# Shaping a minibinder for a Helicobacter surface protein

Target, bacterial surface protein 26-residue from Helicobacter: MSKKIYKPQTKEELENLVNDESIHLGDIDTSAIDYMAFLFRDSTRKDFSGIESWDVSNVTNMGYMFSGAKFFNADISKWNVSKVTYMGYMFENAKSFNQPLNSWDVSNVTIMAYMFSGAKSFNQPLDSWDTSNVTNMAGMFGDATSFNQPLESWDISNVEYIAYMLSGAESFNQSLESWNLTIRERKICFG

Starting binder, 64 residues: MTEEERERLKRYHKYLKAAYLAVERARHEVMMSMDGDEEIINKLQEISDALDEIQEDIADELYS

The binder's two helices lie against target loops rich in aromatic residues, including Tyr35, Phe38, Tyr64, Tyr86, Tyr89, Tyr114 and Tyr164. The site also includes charged Arg41 and Glu92, and a helical stretch bearing Arg184, Lys187 and Ile188.

All structures, and all verdicts on whether binding rises, falls or holds, are computed rather than measured. Each variant is built on and compared with the current lead, initially the starting binder.

## 1. Met32Glu

Problem: Binder Met32 rests against target Phe38, Asn61, Tyr64 and Tyr86. Is Met32Glu predicted to bind better, worse or the same?

Solution: About the same, so the swap is not kept. The binder adopts a different pose, with Glu32 touching target Tyr35 and forming a salt bridge to Lys11. The tie therefore says little about whether the original site accepts a charge.

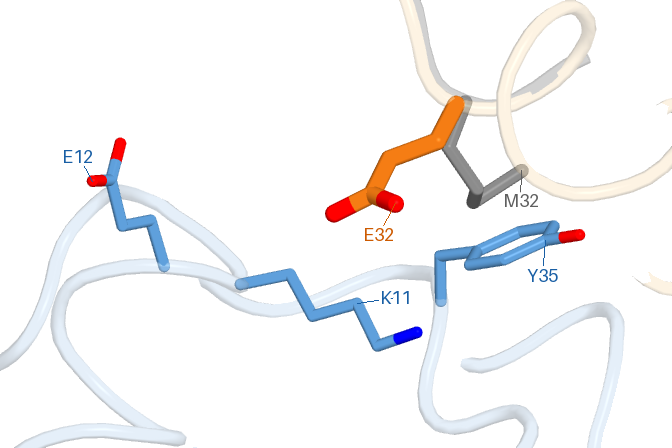
Met32Glu near target Lys11, Glu12 and Tyr35 (blue), with the old side chain gray, the new one orange and the old binder overlaid on the new pose. Only one of the repeated predictions is pictured each time, with dashes for its possible hydrogen bonds; the discussion ignores those that don't recur across predictions.

## 2. Met34Asp

Problem: Met34, in the binder's connecting loop, leans on target Tyr35. Does Met34Asp retain less affinity than the current lead?

Solution: No, predicted affinity is similar, and the lead stands. Asp34 has no steady partner, but a new salt bridge between binder Glu56 and target Arg184 may compensate.

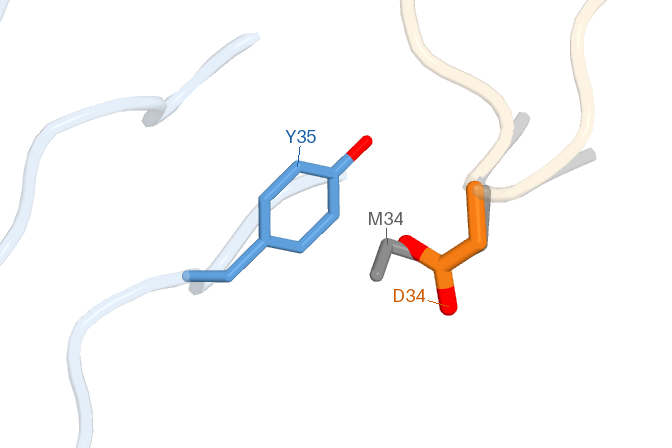
Met34Asp with target Tyr35.

## 3. Met32Ala

Problem: Binder Met32, on helix 1, sits among target Phe38, Tyr64 and Tyr86. After Met32Ala, is binding more or less avid?

Solution: More avid, the prediction suggests, and this becomes the current lead. Ala32 still touches those rings and adds a backbone hydrogen bond to target Asn61, while binder His28 and Met31 gain contacts. A smaller side chain probably lets the helix settle closer.

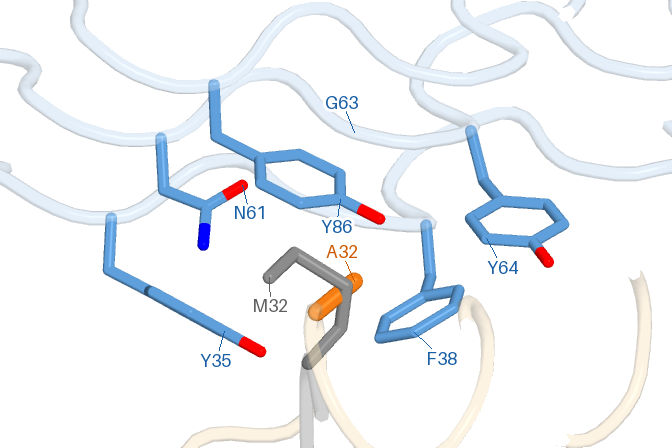
Met32Ala among target Tyr35, Phe38, Asn61, Tyr64 and Tyr86.

## 4. Arg25Trp

Problem: Binder Arg25, on helix 1, forms a salt bridge with target Glu92, lies against Tyr89 and makes backbone hydrogen bonds with Tyr64 and Tyr89. How does Arg25Trp change affinity?

Solution: It lowers predicted affinity sharply and is dropped. In a different pose, Trp25 touches only target Phe38. The bulky, neutral ring probably cannot replace arginine's charge pairing.

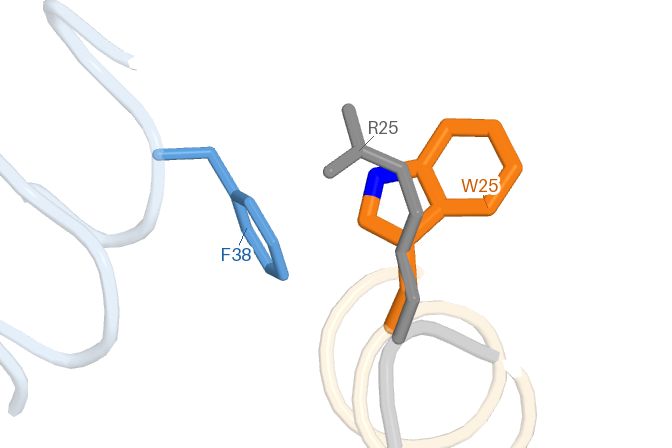
Arg25Trp near target Phe38, with the old binder overlaid on the new pose.

## 5. Ala32Leu

Problem: Binder Ala32 nestles against target Phe38, Tyr64 and Tyr86. Could Ala32Leu boost binding?

Solution: No, it is predicted to reduce binding, so alanine stays. Leu32 reaches the same rings, but the backbone hydrogen bond to target Asn61 disappears, as do those of binder His28 and Glu29. The extra bulk may prop the helix away.

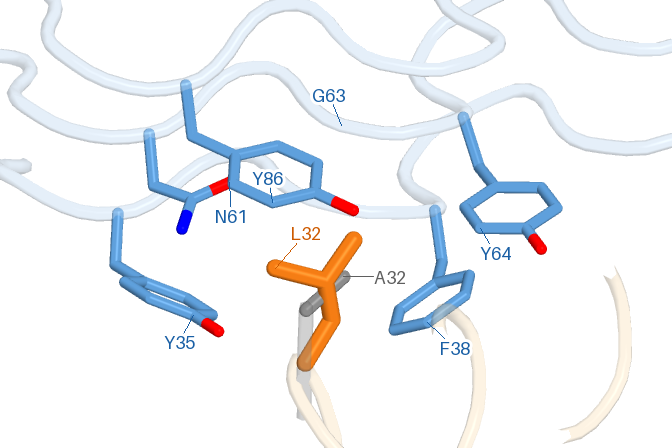
Ala32Leu among target Phe38, Asn61, Gly63, Tyr64 and Tyr86.

## 6. Asp52Leu

Problem: Binder Asp52, on helix 2, only grazes target Ala163. Does Asp52Leu leave the target bound more firmly?

Solution: Yes, far more firmly in the model, making this the current lead. Leu52 fits against target Ala163 and Ile188, a nonpolar patch that likely suits leucine better than a carboxylate. Binder Glu24 also gains a hydrogen bond to target Tyr114, and binder Asp57 a salt bridge to target Arg184.

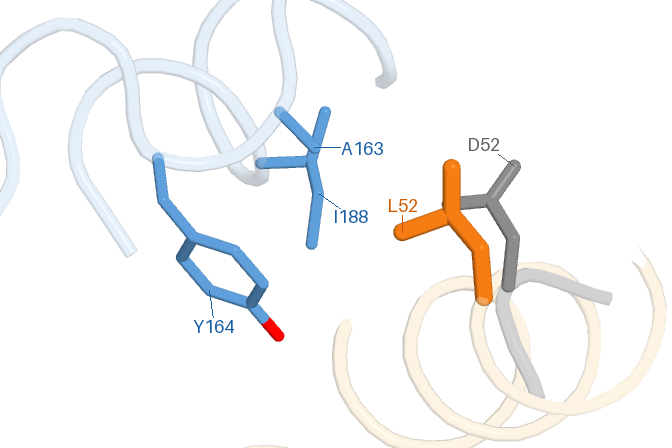
Asp52Leu with target Ala163, Tyr164 and Ile188.

## 7. Arg25Asn

Problem: Binder Arg25 pairs with target Glu92 and rests on Tyr89. Is Arg25Asn better, worse or the same for binding?

Solution: Far worse, by prediction, so arginine stays. The pose shifts, Asn25 meets target Phe38 and Arg41, and binder Lys17 loses target Tyr164, Ser167 and Gly191. Polarity alone seems a poor substitute for arginine's reach and charge.

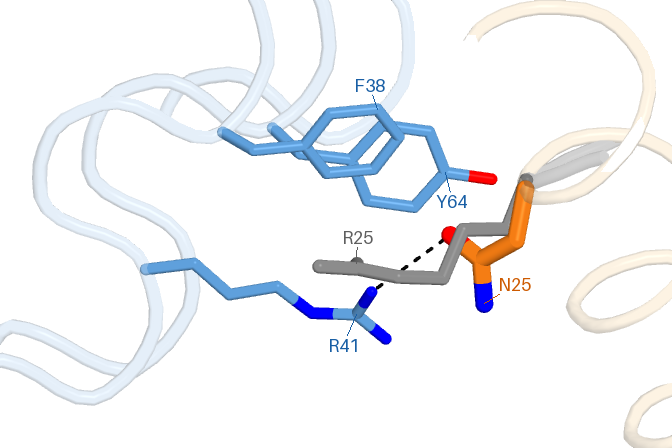
Arg25Asn near target Phe38, Arg41 and Tyr64, with the old binder overlaid on the new pose.

## 8. Ser33Asp

Problem: Ser33, in the binder's loop, brushes target Tyr35 and Phe38. Does Ser33Asp retain less affinity?

Solution: No, computed affinity is about equal, and the lead is unchanged. Asp33 is just as peripheral, which probably explains the tie.

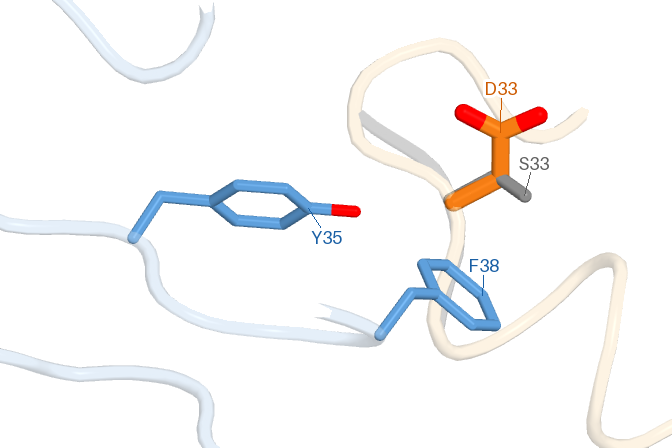
Ser33Asp with target Tyr35 and Phe38.

## 9. His28Phe and Gln45Ala

Problem: Binder His28, on helix 1, contacts target Tyr64, Tyr89 and Tyr114 and hydrogen-bonds to Tyr86. Binder Gln45, on helix 2, touches target Tyr161. After His28Phe and Gln45Ala, is binding more or less avid?

Solution: Apparently neither; modelled binding looks unchanged, and neither swap is kept. Phe28 loses the side-chain hydrogen bond but reaches target Ile111, Ala113 and Asn136, while Ala45 makes no lasting contact. Gains and losses may cancel.

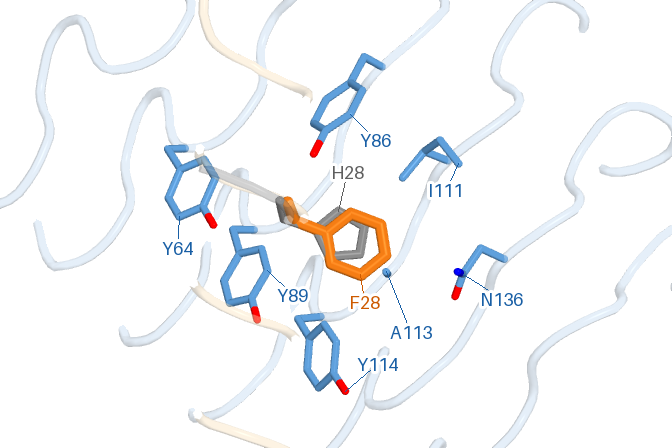
His28Phe among target Tyr86, Tyr89, Ile111, Ala113, Tyr114 and Asn136.

## 10. Ser64Tyr

Problem: The binder's terminal Ser64 hardly reaches target Lys187. How does Ser64Tyr change affinity?

Solution: It leaves predicted affinity about level and is set aside. The new ring finds no stable partner, so it probably adds nothing to the interface.

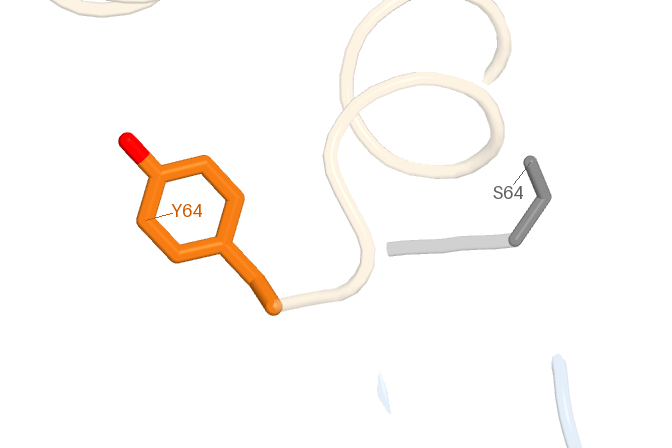
Ser64Tyr, with the old binder overlaid on the new pose and no target residue near enough to draw.

## 11. Gln55Leu and Ser64Asp

Problem: Binder Gln55, on helix 2, touches and hydrogen-bonds to target Tyr164, while binder Ser64 skims target Lys187. Could Gln55Leu with Ser64Asp boost binding?

Solution: Yes, stronger binding is expected, and both join the current lead. Leu55 lies against target Tyr164, while Asp64 remains marginal. Binder Asp49 and Asp60 gain hydrogen bonds to target Tyr161 and Lys187, respectively. Nonpolar packing or an extra negative charge near the lysine could help, but the pair does not separate them.

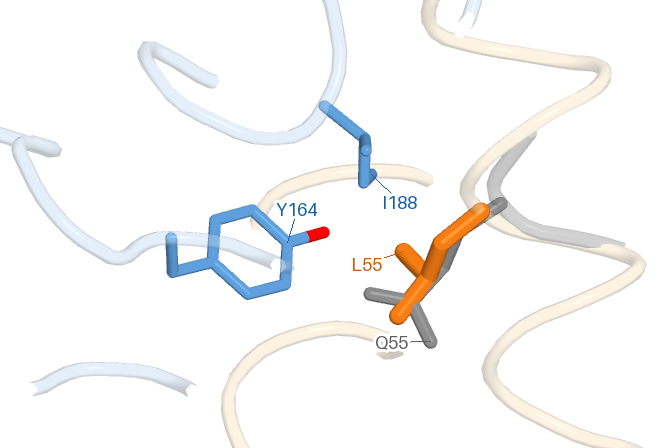
Gln55Leu with target Tyr164 and Ile188.

## 12. Arg25Ile and Arg27Tyr

Problem: Binder Arg25 bridges to target Glu92, while its helix neighbour Arg27 scarcely meets target Asn136. Do Arg25Ile and Arg27Tyr leave the target bound more firmly?

Solution: No, far less firmly in the model, and both are dropped. Ile25 contacts target Phe38 and Tyr64 in a shifted pose, Tyr27 has no steady partner, and binder His13 and Lys17 lose target Tyr164. The missing salt bridge is a likely cause, given variants 4 and 7, though Tyr27 may contribute.

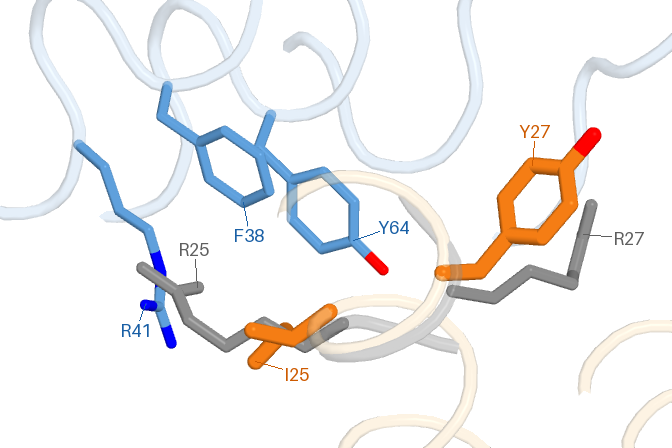
Arg25Ile and Arg27Tyr with target Phe38, Arg41 and Tyr64, the old binder overlaid on the new pose.

## 13. His28Met and Met31Tyr

Problem: Binder His28 hydrogen-bonds to target Tyr86, and Met31, a turn along the same helix, presses on target Tyr86 and Ile111. Is His28Met with Met31Tyr better, worse or the same?

Solution: Predicted binding is worse, so the lead stands. Met28 reaches target Ile111 but gives up Tyr114 and the side-chain hydrogen bond, while Tyr31 keeps only target Tyr86. Either swap could be responsible.

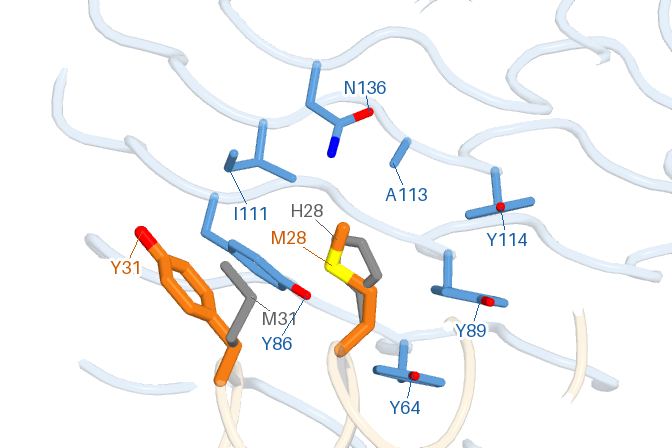
His28Met and Met31Tyr among target Tyr64, Tyr86, Tyr89, Ile111 and Tyr114.

## 14. Arg27Lys and Ala59Leu

Problem: Binder Arg27 grazes target Asn136, and binder Ala59, on helix 2, only just reaches target Lys187 and Ile188. Does Arg27Lys with Ala59Leu retain less affinity?

Solution: No, it holds more predicted affinity and becomes the current lead. Leu59 now sits against both those residues, Lys27 stays peripheral, and binder Tyr20 gains target Ala163. Filling space with leucine is a plausible explanation, although neither swap is tested alone.

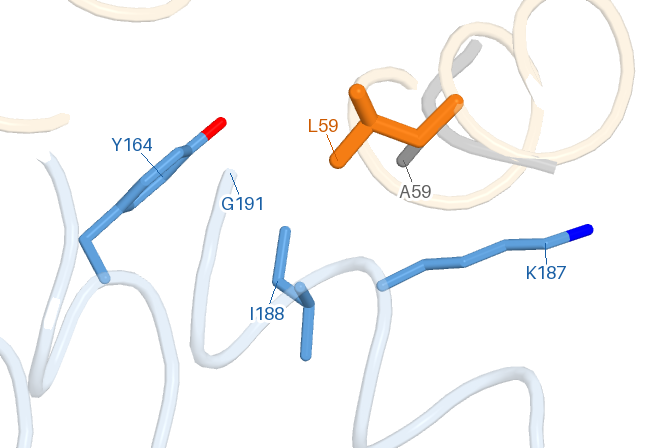
Ala59Leu with target Tyr164, Lys187, Ile188 and Gly191.

## 15. His28Val and Glu53Asp

Problem: Binder His28 engages target Tyr64, Tyr86, Tyr89 and Tyr114, while binder Glu53, on helix 2, brushes target Arg184. After His28Val and Glu53Asp, is binding more or less avid?

Solution: Less avid, the prediction suggests, and neither is kept. Val28 touches target Tyr64, Gly88 and Tyr89 but loses Tyr86 and Tyr114, while Asp53 remains marginal. Short, branched valine may be a poor replacement for a ring.

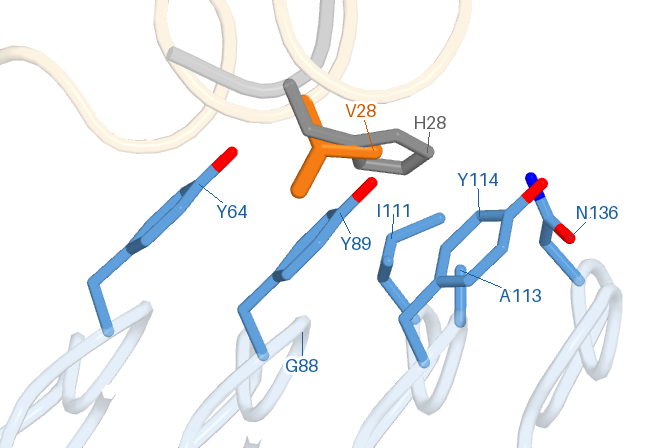
His28Val among target Tyr64, Gly88, Tyr89 and Tyr114.

## 16. His28Phe and Glu56Phe

Problem: Binder His28 sits in the target's tyrosine cluster. Binder Glu56, on helix 2, touches target Ile188 and forms a salt bridge with Arg184. How do His28Phe and Glu56Phe change affinity?

Solution: Computed affinity hardly moves, and the lead stands. Phe28 adds target Ile111 and Ala113 but lacks the side-chain hydrogen bond, and Phe56 keeps its neighbours without the salt bridge. Extra packing may offset the polar losses.

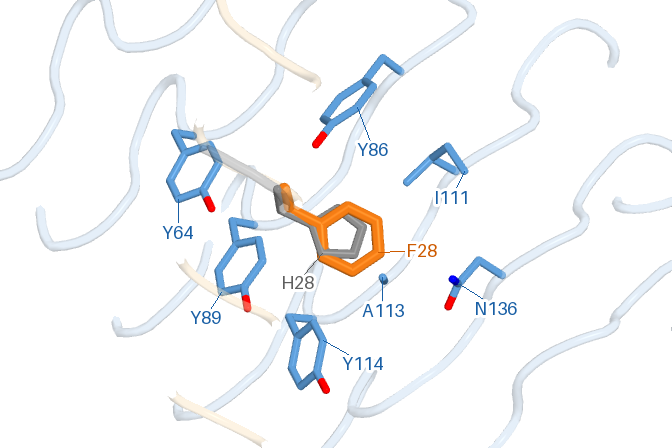
His28Phe among target Tyr64, Tyr86, Tyr89, Ile111, Ala113 and Tyr114.

## 17. His28Gln and Leu59Ala

Problem: Binder His28 contacts target tyrosines including Tyr86 and Tyr114, and binder Leu59 rests on target Lys187 and Ile188. Do His28Gln and Leu59Ala leave the target bound more firmly?

Solution: No, less firmly by prediction, so both are dropped. Gln28 preserves the hydrogen bonds to target Tyr86 but loses Tyr114, and Ala59 merely skims target Lys187. Reduced packing at either position could explain the decline.

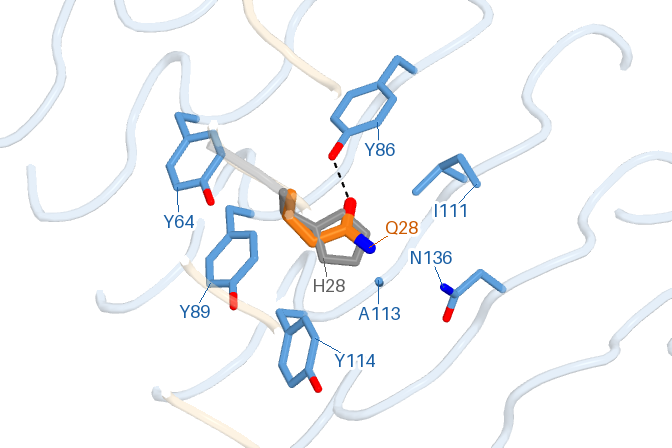
His28Gln among target Tyr64, Tyr86, Tyr89 and Tyr114.

## What this target wants

The best design is variant 14, predicted to bind far better than the start. It carries Arg27Lys, Met32Ala, Asp52Leu, Gln55Leu, Ala59Leu and Ser64Asp.

Final sequence: MTEEERERLKRYHKYLKAAYLAVERAKHEVMASMDGDEEIINKLQEISDALLEILEDILDELYD

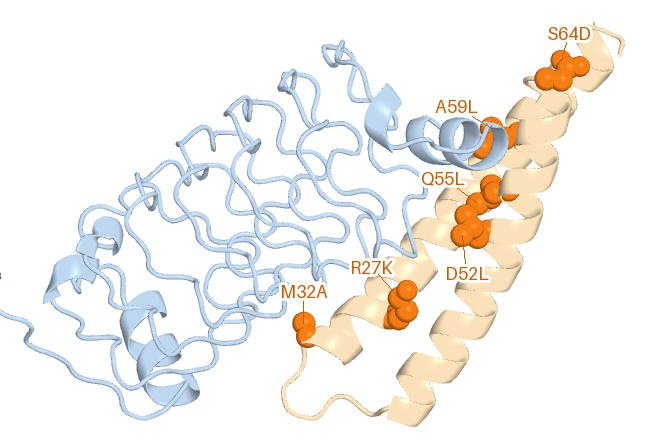
The final complex, with the target pale blue, the binder pale orange and side chains that differ from the start as orange spheres.

On binder helix 1, the predictions favor arginine at 25, paired with target Glu92, and a small alanine at 32 among the target's rings. Position 28 appears to suit a ring: histidine works, and variants containing phenylalanine hold level.

On helix 2, they favor leucines facing target Ala163, Tyr164, Lys187 and Ile188. The evidence is clearest at binder position 52, since 55 and 59 improve only in paired swaps. Binder positions 33, 34 and 64 tolerate the swaps tried.

Above all, the predictions argue against replacing binder Arg25, since every variant that does so changes pose and fares far worse. They also disfavor leucine at 32 and, less certainly because other swaps accompany them, methionine, valine or glutamine at 28.